The starting design is a nanobody that sits across two helices and an intervening strand of PilH, a twitching motility response regulator from an unclassified Massilia.

Target sequence: MASQKILVVDDSASQRMLVAALLTQEGHQVIMACDGEEAVRLSKSELPDLIIMDIVMPGLNGFQATRAITSDEATWHIPVILLTSKDMDSDRVWALRQGATAFMNKPLNHSALLELVNTLA

Starting nanobody: QVQLVESGGGLVQAGGSLRLSCAASGFTIELSVMAWYRQAPGKEREWVAAISVFNGVTKYADSVKGRFTISRDNAKNTVYLQMNSLKPEDTAVYYCYVFYNGSYWGQGTQVTVSA

Backbone model:
């Protein structure tokens, strides 16, 4: 279980903090962003090992931020887990075509998230 | 209903080869994260290999790099682990892992490599 540097992106402070606490308890270093623009910027400056990104955010949304990250020469290799509040299976293919590595529904199953992080990092 | 059925384990001499299979139903493996893990007696389960969605980018643990190959057959909805140049240290129960809206684990298949 290697310690990873994980960027958590969510415009909801409570949800962002929940995910960050879960990962910190597993020994990971967590950096946080509150919107998609900050996520893109931090992905370049911090070069995290993994990004966990909420889809629905004002401004640059999670799909758009993922595309920006996966299209950039400096960050394209970083795996991105996209989170959604509702099960839109049609969006799964589109999310993965934006370059996301995985797509996960809320509410989060904590053990499943930790297992996925371990598999991708 | 997601189901994973593993096969292909067995007893083999050091230097030998085995191919593990993990047949999946209830989802499309191309849209899933697929991996192999293993657990030796008295040890914690460890990651072995993973294959990414769509483009099929593969990753391997250092201990198996160059010897093991993960692959998938989308038509058969099956992921494989080709294990070559097997060593006694590879002895373990091998588990198929899938993430599709949740984590799913196979039942495990025993691989035993005799000296």
């Amino acid at each position: 279980m290697a310690s990873q540097k994980i960027l958590v992106v969510d415009d909801s402070a409570s949800q962002r903090m929940l995910v960050a606490a879960l990962l910190t308890q597993e020994g990971h270093q967590v950096i946080m962003a509150c919107d998609g623009e900050e996520a893109v910027r931090l992905s370049k400056s911090e070069l995290p090992d993994l990004i966990i990104m909420d889809i629905v955010m004002p401004g640059l949304n999670g799909f758009q931020a993922t595309r920006a990250i996966t299209s950039d020469e400096a960050t394209w290799h970083i795996p991105v887990i996209l989170l959604t509040s509702k099960d839109m299976d049609s969006d799964r293919v589109w999310a993965l075509r934006q370059g996301a590595t995985a797509f996960m529904n809320k509410p989060l199953n904590h053990s499943a998230l930790l297992e996925l992080v371990n598999t991708l990092a | 209903q997601v189901q994973l059925v593993e096969s292909g384990g067995g007893l083999v001499q050091a230097g030998g080869s085995l191919r593990l299979s993990c047949a999946a139903s209830g989802f499309t493996i191309e849209l899933s994260v697929m991996a192999w893990y293993r657990q030796a007696p008295g040890k914690e389960r460890e990651w072995v290999a993973a294959i990414s969605v769509f483009n099929g980018v593969t990753k391997y643990a250092d201990s198996v790099k160059g010897r093991f190959t993960i692959s998938r057959d989308n038509a058969k909805n099956t992921v494989y682990l080709q294990m070559n140049s097997l060593k006694p240290e590879d002895t373990a129960v091998y588990y198929c892992y899938v993430f599709y809206n949740g984590s799913y684990w196979g039942q495990g298949t025993q691989v035993t490599v005799s000296a």

Residues are numbered sequentially along each chain, without an antibody numbering scheme. Every structure and outcome here is a computer prediction, and none is a laboratory measurement.

On one target helix, the binder's L31 rests against R92, V93 and L96, its V53 against L96, its F54 against L96 and R97, and its Y100 against R92. On the other, the binder's V33 meets L116 and L120, its Y97 lies over E115 and T119, and its F99 bridges from L116 to the strand residue M104. Hydrogen bonds surround this packing: binder N101 to target R92 and N105, binder S103 and W105 to target E115, and binder Y37 to target N118 and T119. All mutations are in the binder. Each variant is built on the running best, initially this design, and compared with it.

F54I with F99I makes predicted binding much weaker. Binder F54 had covered target L96 and R97, and F99 had covered target M104 and L116; now the nanobody has no reliable placement at all. Isoleucine keeps the hydrophobicity but lacks a broad, flat ring, which may matter at either site. The pair is dropped.

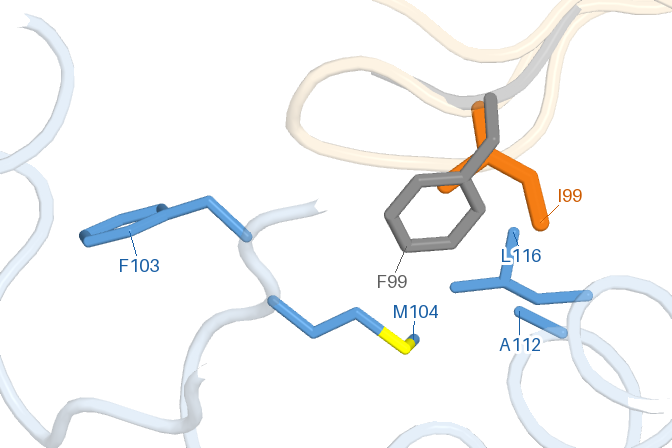
F99I beside target F103, M104, A112 and L116, with the old side chain gray, the new one orange and target residues blue. The close-ups each come from a single predicted structure, whose polar contacts are dashed; only those that persist from model to model count as bonds in the text.

F99W with S103F seems, in the model, to diminish affinity sharply. Again no convincing pose emerges, so new contacts cannot be read. Tryptophan enlarges the ring that lay on target M104 and L116, while phenylalanine replaces a small serine that hydrogen-bonded to target E115 and the backbone of A112. Crowding or lost hydrogen bonds could be responsible, and neither mutation is kept.

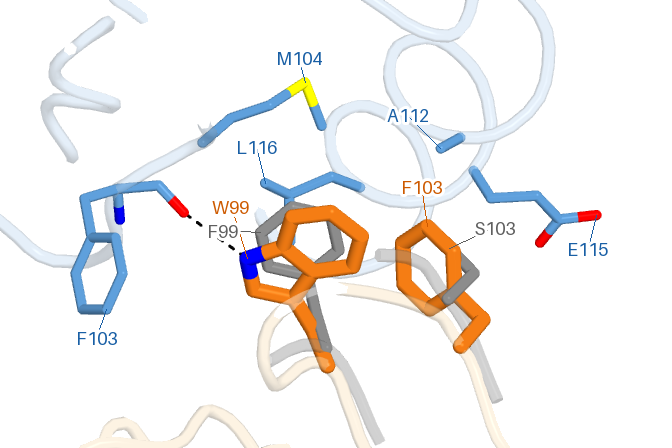
F99W and S103F beside target M104, A112, E115 and L116.

A35T with Y100E is a large predicted loss for binding. Binder A35 had only grazed target T119, and Y100 had leaned on target R92. Glutamate might look like a natural partner for arginine, yet the model cannot settle on a complex. The target's acidic D89 is also nearby, and threonine adds bulk at position 35, so the cause stays open. The starting design remains the running best.

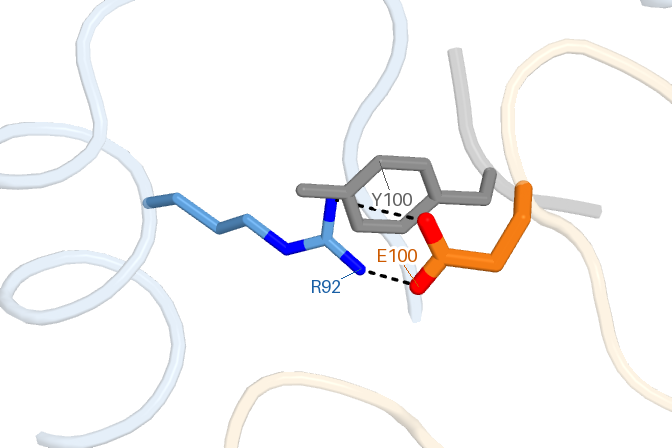
Y100E beside target R92.

Per the model, L31V probably boosts affinity for the target. In CDR1, leucine had packed against target R92, V93 and L96, whereas the shorter valine only brushes R92. The contacts do not explain the gain, a reminder that more contact need not mean a better prediction. L31V enters the running best.

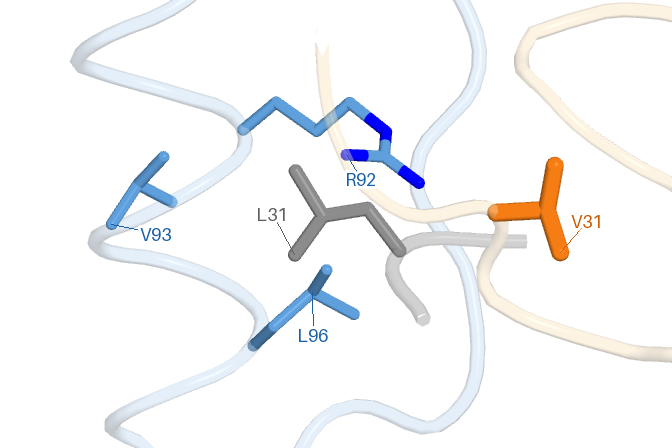
L31V beside target R92, V93 and L96.

There is reason to expect that V57R makes binding neither stronger nor weaker. Valine at this CDR2 position had no consistent contact with the target. Arginine is long enough to reach a target loop, where it lies against W76 and H77 and hydrogen-bonds to the H77 backbone. These peripheral contacts apparently add little here, and the variant is set aside.

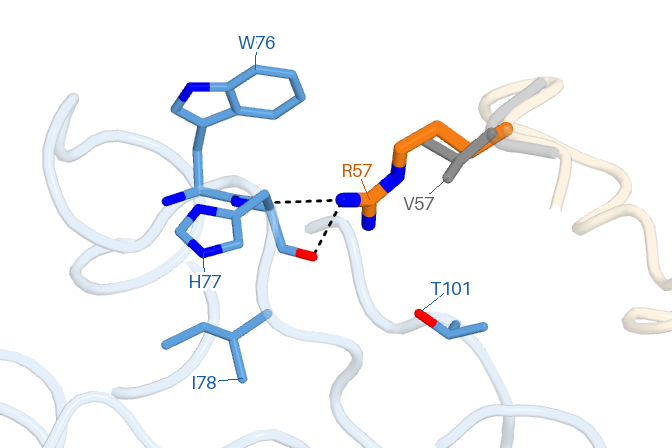
V57R beside target W76, H77, I78 and T101.

Introduce Y97A and what you get is a predicted decline in binding. The CDR3 tyrosine had covered target E115 and T119, which alanine cannot reach. The nanobody shifts: its S32 and S52 find hydrogen bonds to the target backbone, while its Y37 and K59 lose theirs to target T119 and L120. The ring probably helps set the position of the whole binder, and Y97 stays.

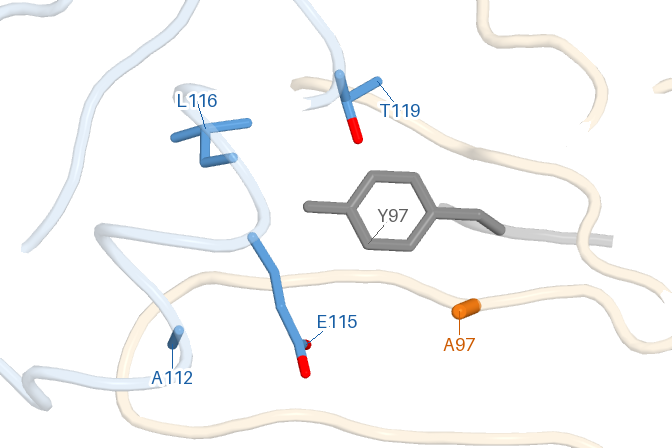
Y97A beside target A112, E115, L116 and T119.

S32T with V57I makes predicted binding no different. Binder S32 had skimmed several target residues, and threonine's extra methyl group now settles against L96. Isoleucine at 57 reaches target W76, where valine made no lasting contact. Both additions are small and appear to be merely tolerated, so the running best is unchanged.

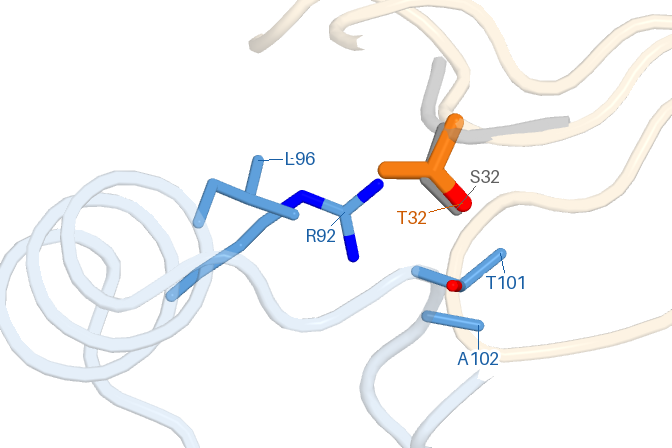
S32T beside target R92, L96, T101 and A102.

N101P seems to diminish modelled affinity severely. In the running best, this CDR3 asparagine lies against target N105 and hydrogen-bonds to its backbone; proline rests on target R92 instead. Proline cannot donate a hydrogen bond and also restricts the backbone, so it may disturb the loop as well as remove a polar contact. It is rejected.

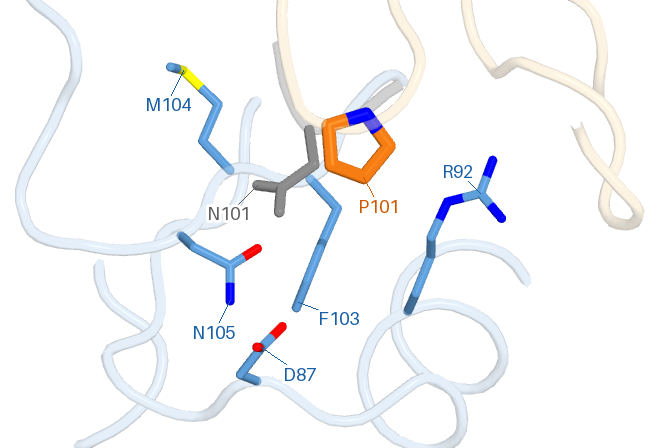
N101P beside target D87, R92, M104 and N105.

S52V with V57R is a predicted gain for binding. Binder S52 had hardly reached target T101 and L120, whereas valine packs against T101. R57 again engages target W76 and H77. Elsewhere, binder V31 settles onto target R92 and L96, and binder W105 loses its hydrogen bond to target E115. Since V57R alone was neutral on this same background, the gain probably needs V52, either by itself or in concert with the arginine. Both join the running best.

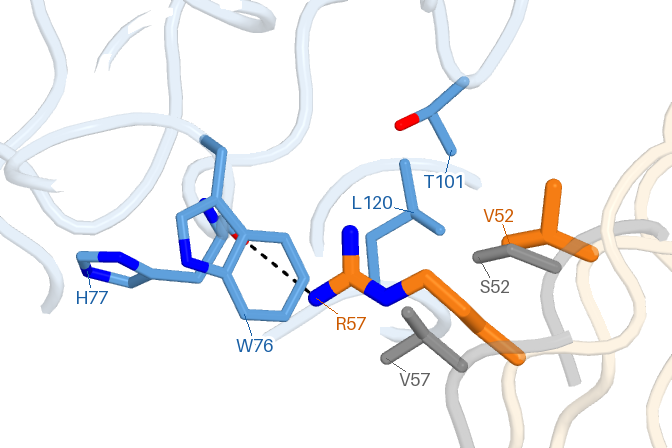
S52V and V57R beside target W76, H77, T101 and L120.

Per the model, F54M with Y97L probably lowers affinity a great deal. Methionine keeps the contact with target L96 but gives up R97, and leucine scarcely reaches target E115 and leaves T119. Binder F99 takes up contact with E115 and T119 while losing target A102. Hydrophobic chains appear to be poor substitutes for these rings, though the blame cannot be divided. The pair is discarded.

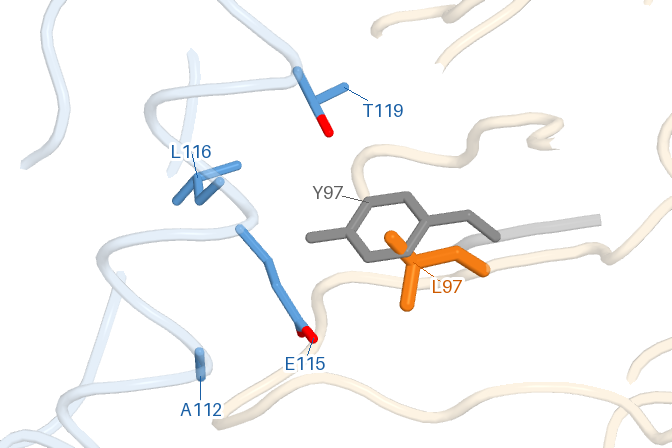
Y97L beside target A112, E115, L116 and T119.

There is reason to expect that F54Y with Y97F makes binding weaker. Both positions stay aromatic, with a hydroxyl added to one and removed from the other. Y54 holds target L96 but loses R97, while F97 still covers target E115 and T119. Binder K59 also loses its hydrogen bond to the target's L120 backbone. Either hydroxyl change could matter, and neither is carried forward.

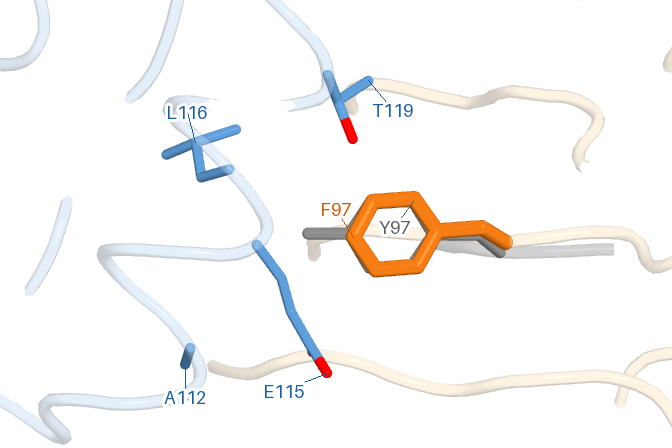
Y97F beside target A112, E115, L116 and T119.

Introduce Y100N and what you get is no real shift in predicted binding. Tyrosine had packed against target R92, and asparagine hydrogen-bonds to it instead. Binder S103 and W105 gain hydrogen bonds to the target while K59 loses one. Arginine offers both an aliphatic stem and a polar tip, which may be why either partner serves. The running best retains Y100.

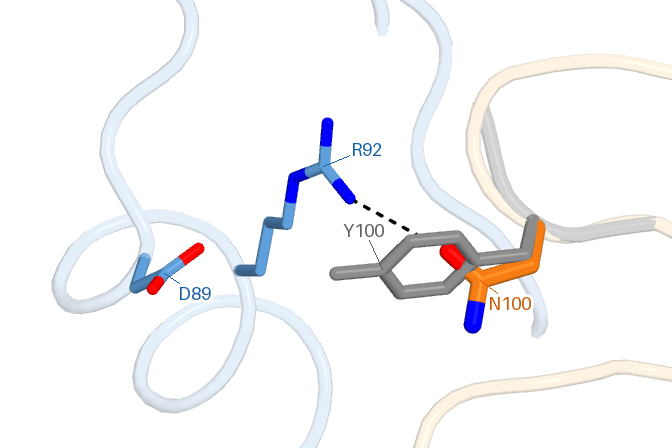
Y100N beside target D89 and R92.

N101H with G102K makes predicted binding weaker. Histidine preserves the asparagine's hydrogen bond to target R92 and adds packing there, while lysine loses the faint contact that glycine had with target A112. These contacts offer little explanation; extra bulk or charge in the CDR3 turn is one possibility. Both mutations are left behind.

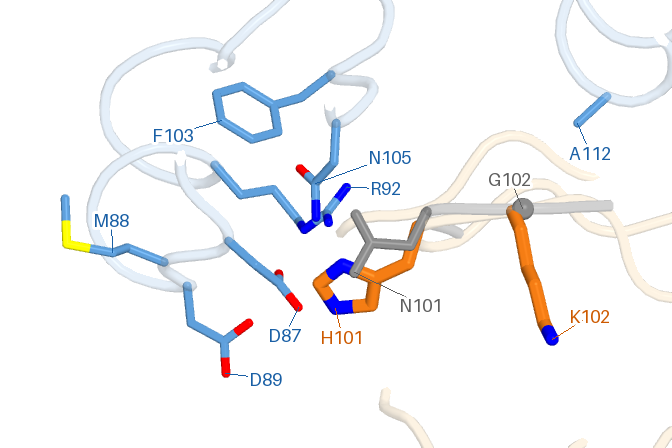
N101H and G102K beside target D89, R92, N105 and A112.

V31I seems to leave modelled affinity intact. Isoleucine packs against target R92 and L96 just as valine does. Binder N101 gains contacts with target R92 and N105, while binder Y100 lets go of R92. The site appears to accommodate an extra carbon without rewarding it, and the running best does not change.

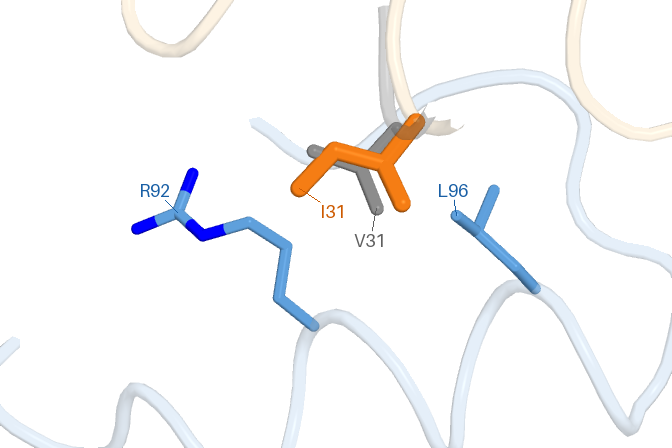
V31I beside target R92 and L96.

V52S with Y97V is a predicted loss for binding. Serine trades packing on target T101 for a hydrogen bond to its backbone, and valine at 97 falls short of target E115 and T119. The nanobody moves, pulling its F99 off target A102 and M104. This resembles the displacement with Y97A, although undoing V52 may also contribute. The variant is dropped.

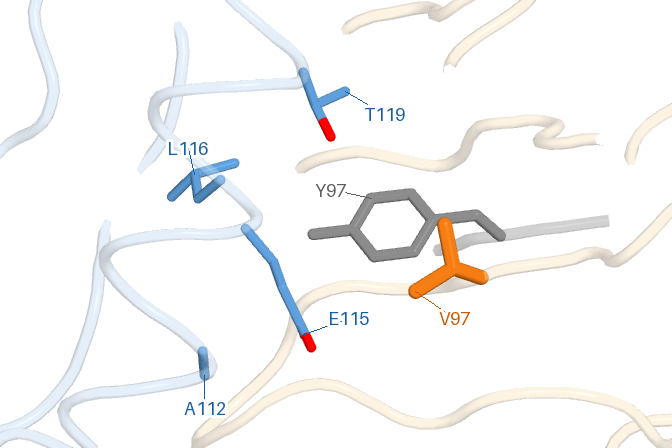
Y97V beside target A112, E115, L116 and T119.

Per the model, V31L with M34V probably boosts affinity. The restored leucine adds target V93 to its contacts with R92 and L96, while position 34 has no regular target contact before or after. Hydrogen bonds appear from binder W47 to the backbone of target T119, binder N101 to target N105, and binder W105 to target E115. Recall that replacing this same leucine was favorable earlier. Its value may depend on context, or V34 may act indirectly through CDR1; the pair cannot tell us which. Both enter the running best.

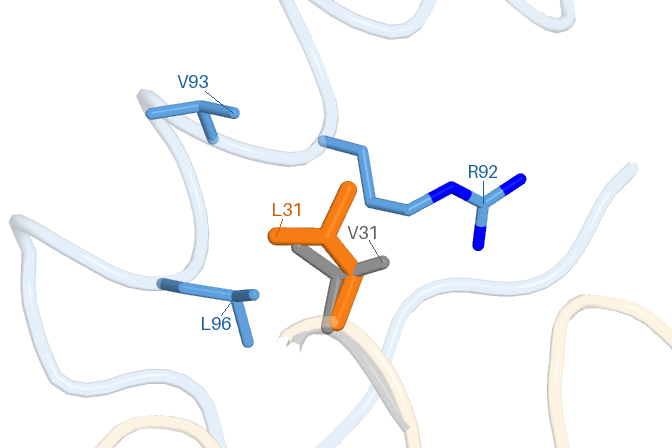
V31L beside target R92, V93 and L96.

There is reason to expect that F54Y with S103A makes binding weaker. This time Y54 keeps both target L96 and R97. Alanine still touches target A112 but lacks the hydroxyl that bonded to E115, and binder W47 and N101 each lose a hydrogen bond to the target backbone. F54Y has now appeared in two unfavorable pairs, which is suggestive without isolating it. Neither mutation is kept.

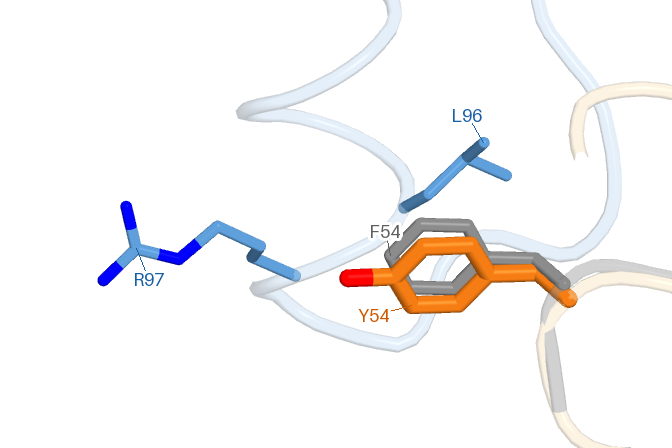
F54Y beside target L96 and R97.

Introduce V52Q and what you get is no appreciable shift in predicted binding. Glutamine preserves valine's packing on target T101 and adds a hydrogen bond to it. Reaching this threonine with enough side chain to pack may count for more than being strictly hydrophobic. V52 stays.

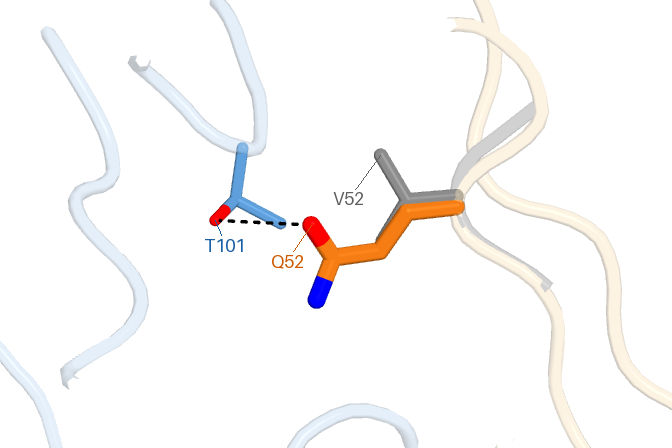
V52Q beside target T101.

R57Q with G102M makes predicted binding no different. Glutamine gives up arginine's hold on target H77 and only grazes W76, while methionine exchanges glycine's light touch on target A112 for one on N109. Binder N101 also loses its contacts with target N105. Neither those contacts nor the ones to H77 appear essential in this setting, and the running best stands.

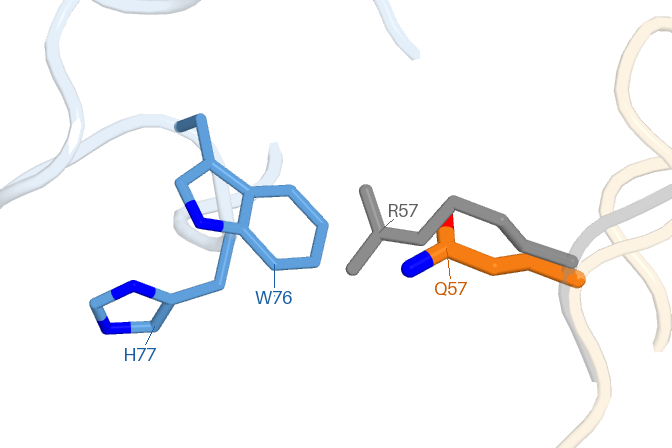
R57Q beside target W76 and H77.

The overall best design carries M34V, S52V and V57R, with position 31 back at its original leucine. It is predicted to bind far better than the starting design, and the model is confident in its interface.

Final nanobody: QVQLVESGGGLVQAGGSLRLSCAASGFTIELSVVAWYRQAPGKEREWVAAIVVFNGRTKYADSVKGRFTISRDNAKNTVYLQMNSLKPEDTAVYYCYVFYNGSYWGQGTQVTVSA

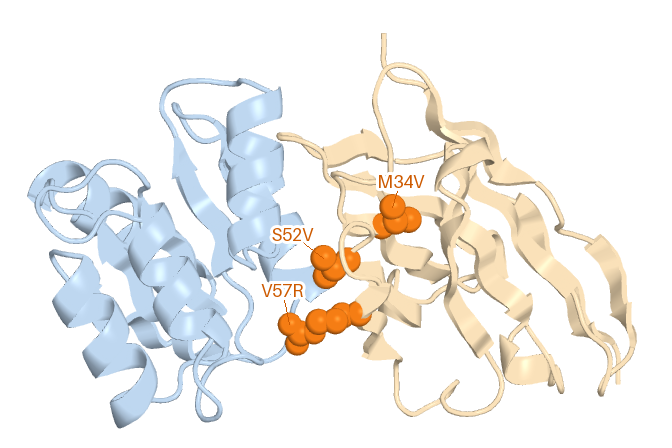
The final complex, with the target pale blue, the binder pale orange and the side chains that differ from the start shown as orange spheres.

What the predictions favor against PilH is aromatic coverage of both helices: binder Y97 over target E115 and T119, F99 over target A102, M104 and L116, and F54 over target L96 and R97. Every variant that alters one of these is predicted to bind worse, although only Y97 is tested alone. Around them, the predictions favor a branched aliphatic residue at binder position 31, facing target R92 and L96, and a side chain at 52, valine or glutamine, that packs on target T101. Valine at 34 accompanies a predicted gain without touching the target.

At the rim, the favored design keeps binder N101 near target N105, the small hydroxyl of binder S103 and the ring of W105 at target E115, and binder Y37 and W47 hydrogen-bonded to target T119. Binder position 100 accepts tyrosine or asparagine, and position 57 has considerable freedom. The clearest things to avoid are shrinking Y97 and placing proline at 101. Evidence from paired mutations also counsels against replacing F54, F99 or S103, and against the combinations A35T with Y100E and N101H with G102K.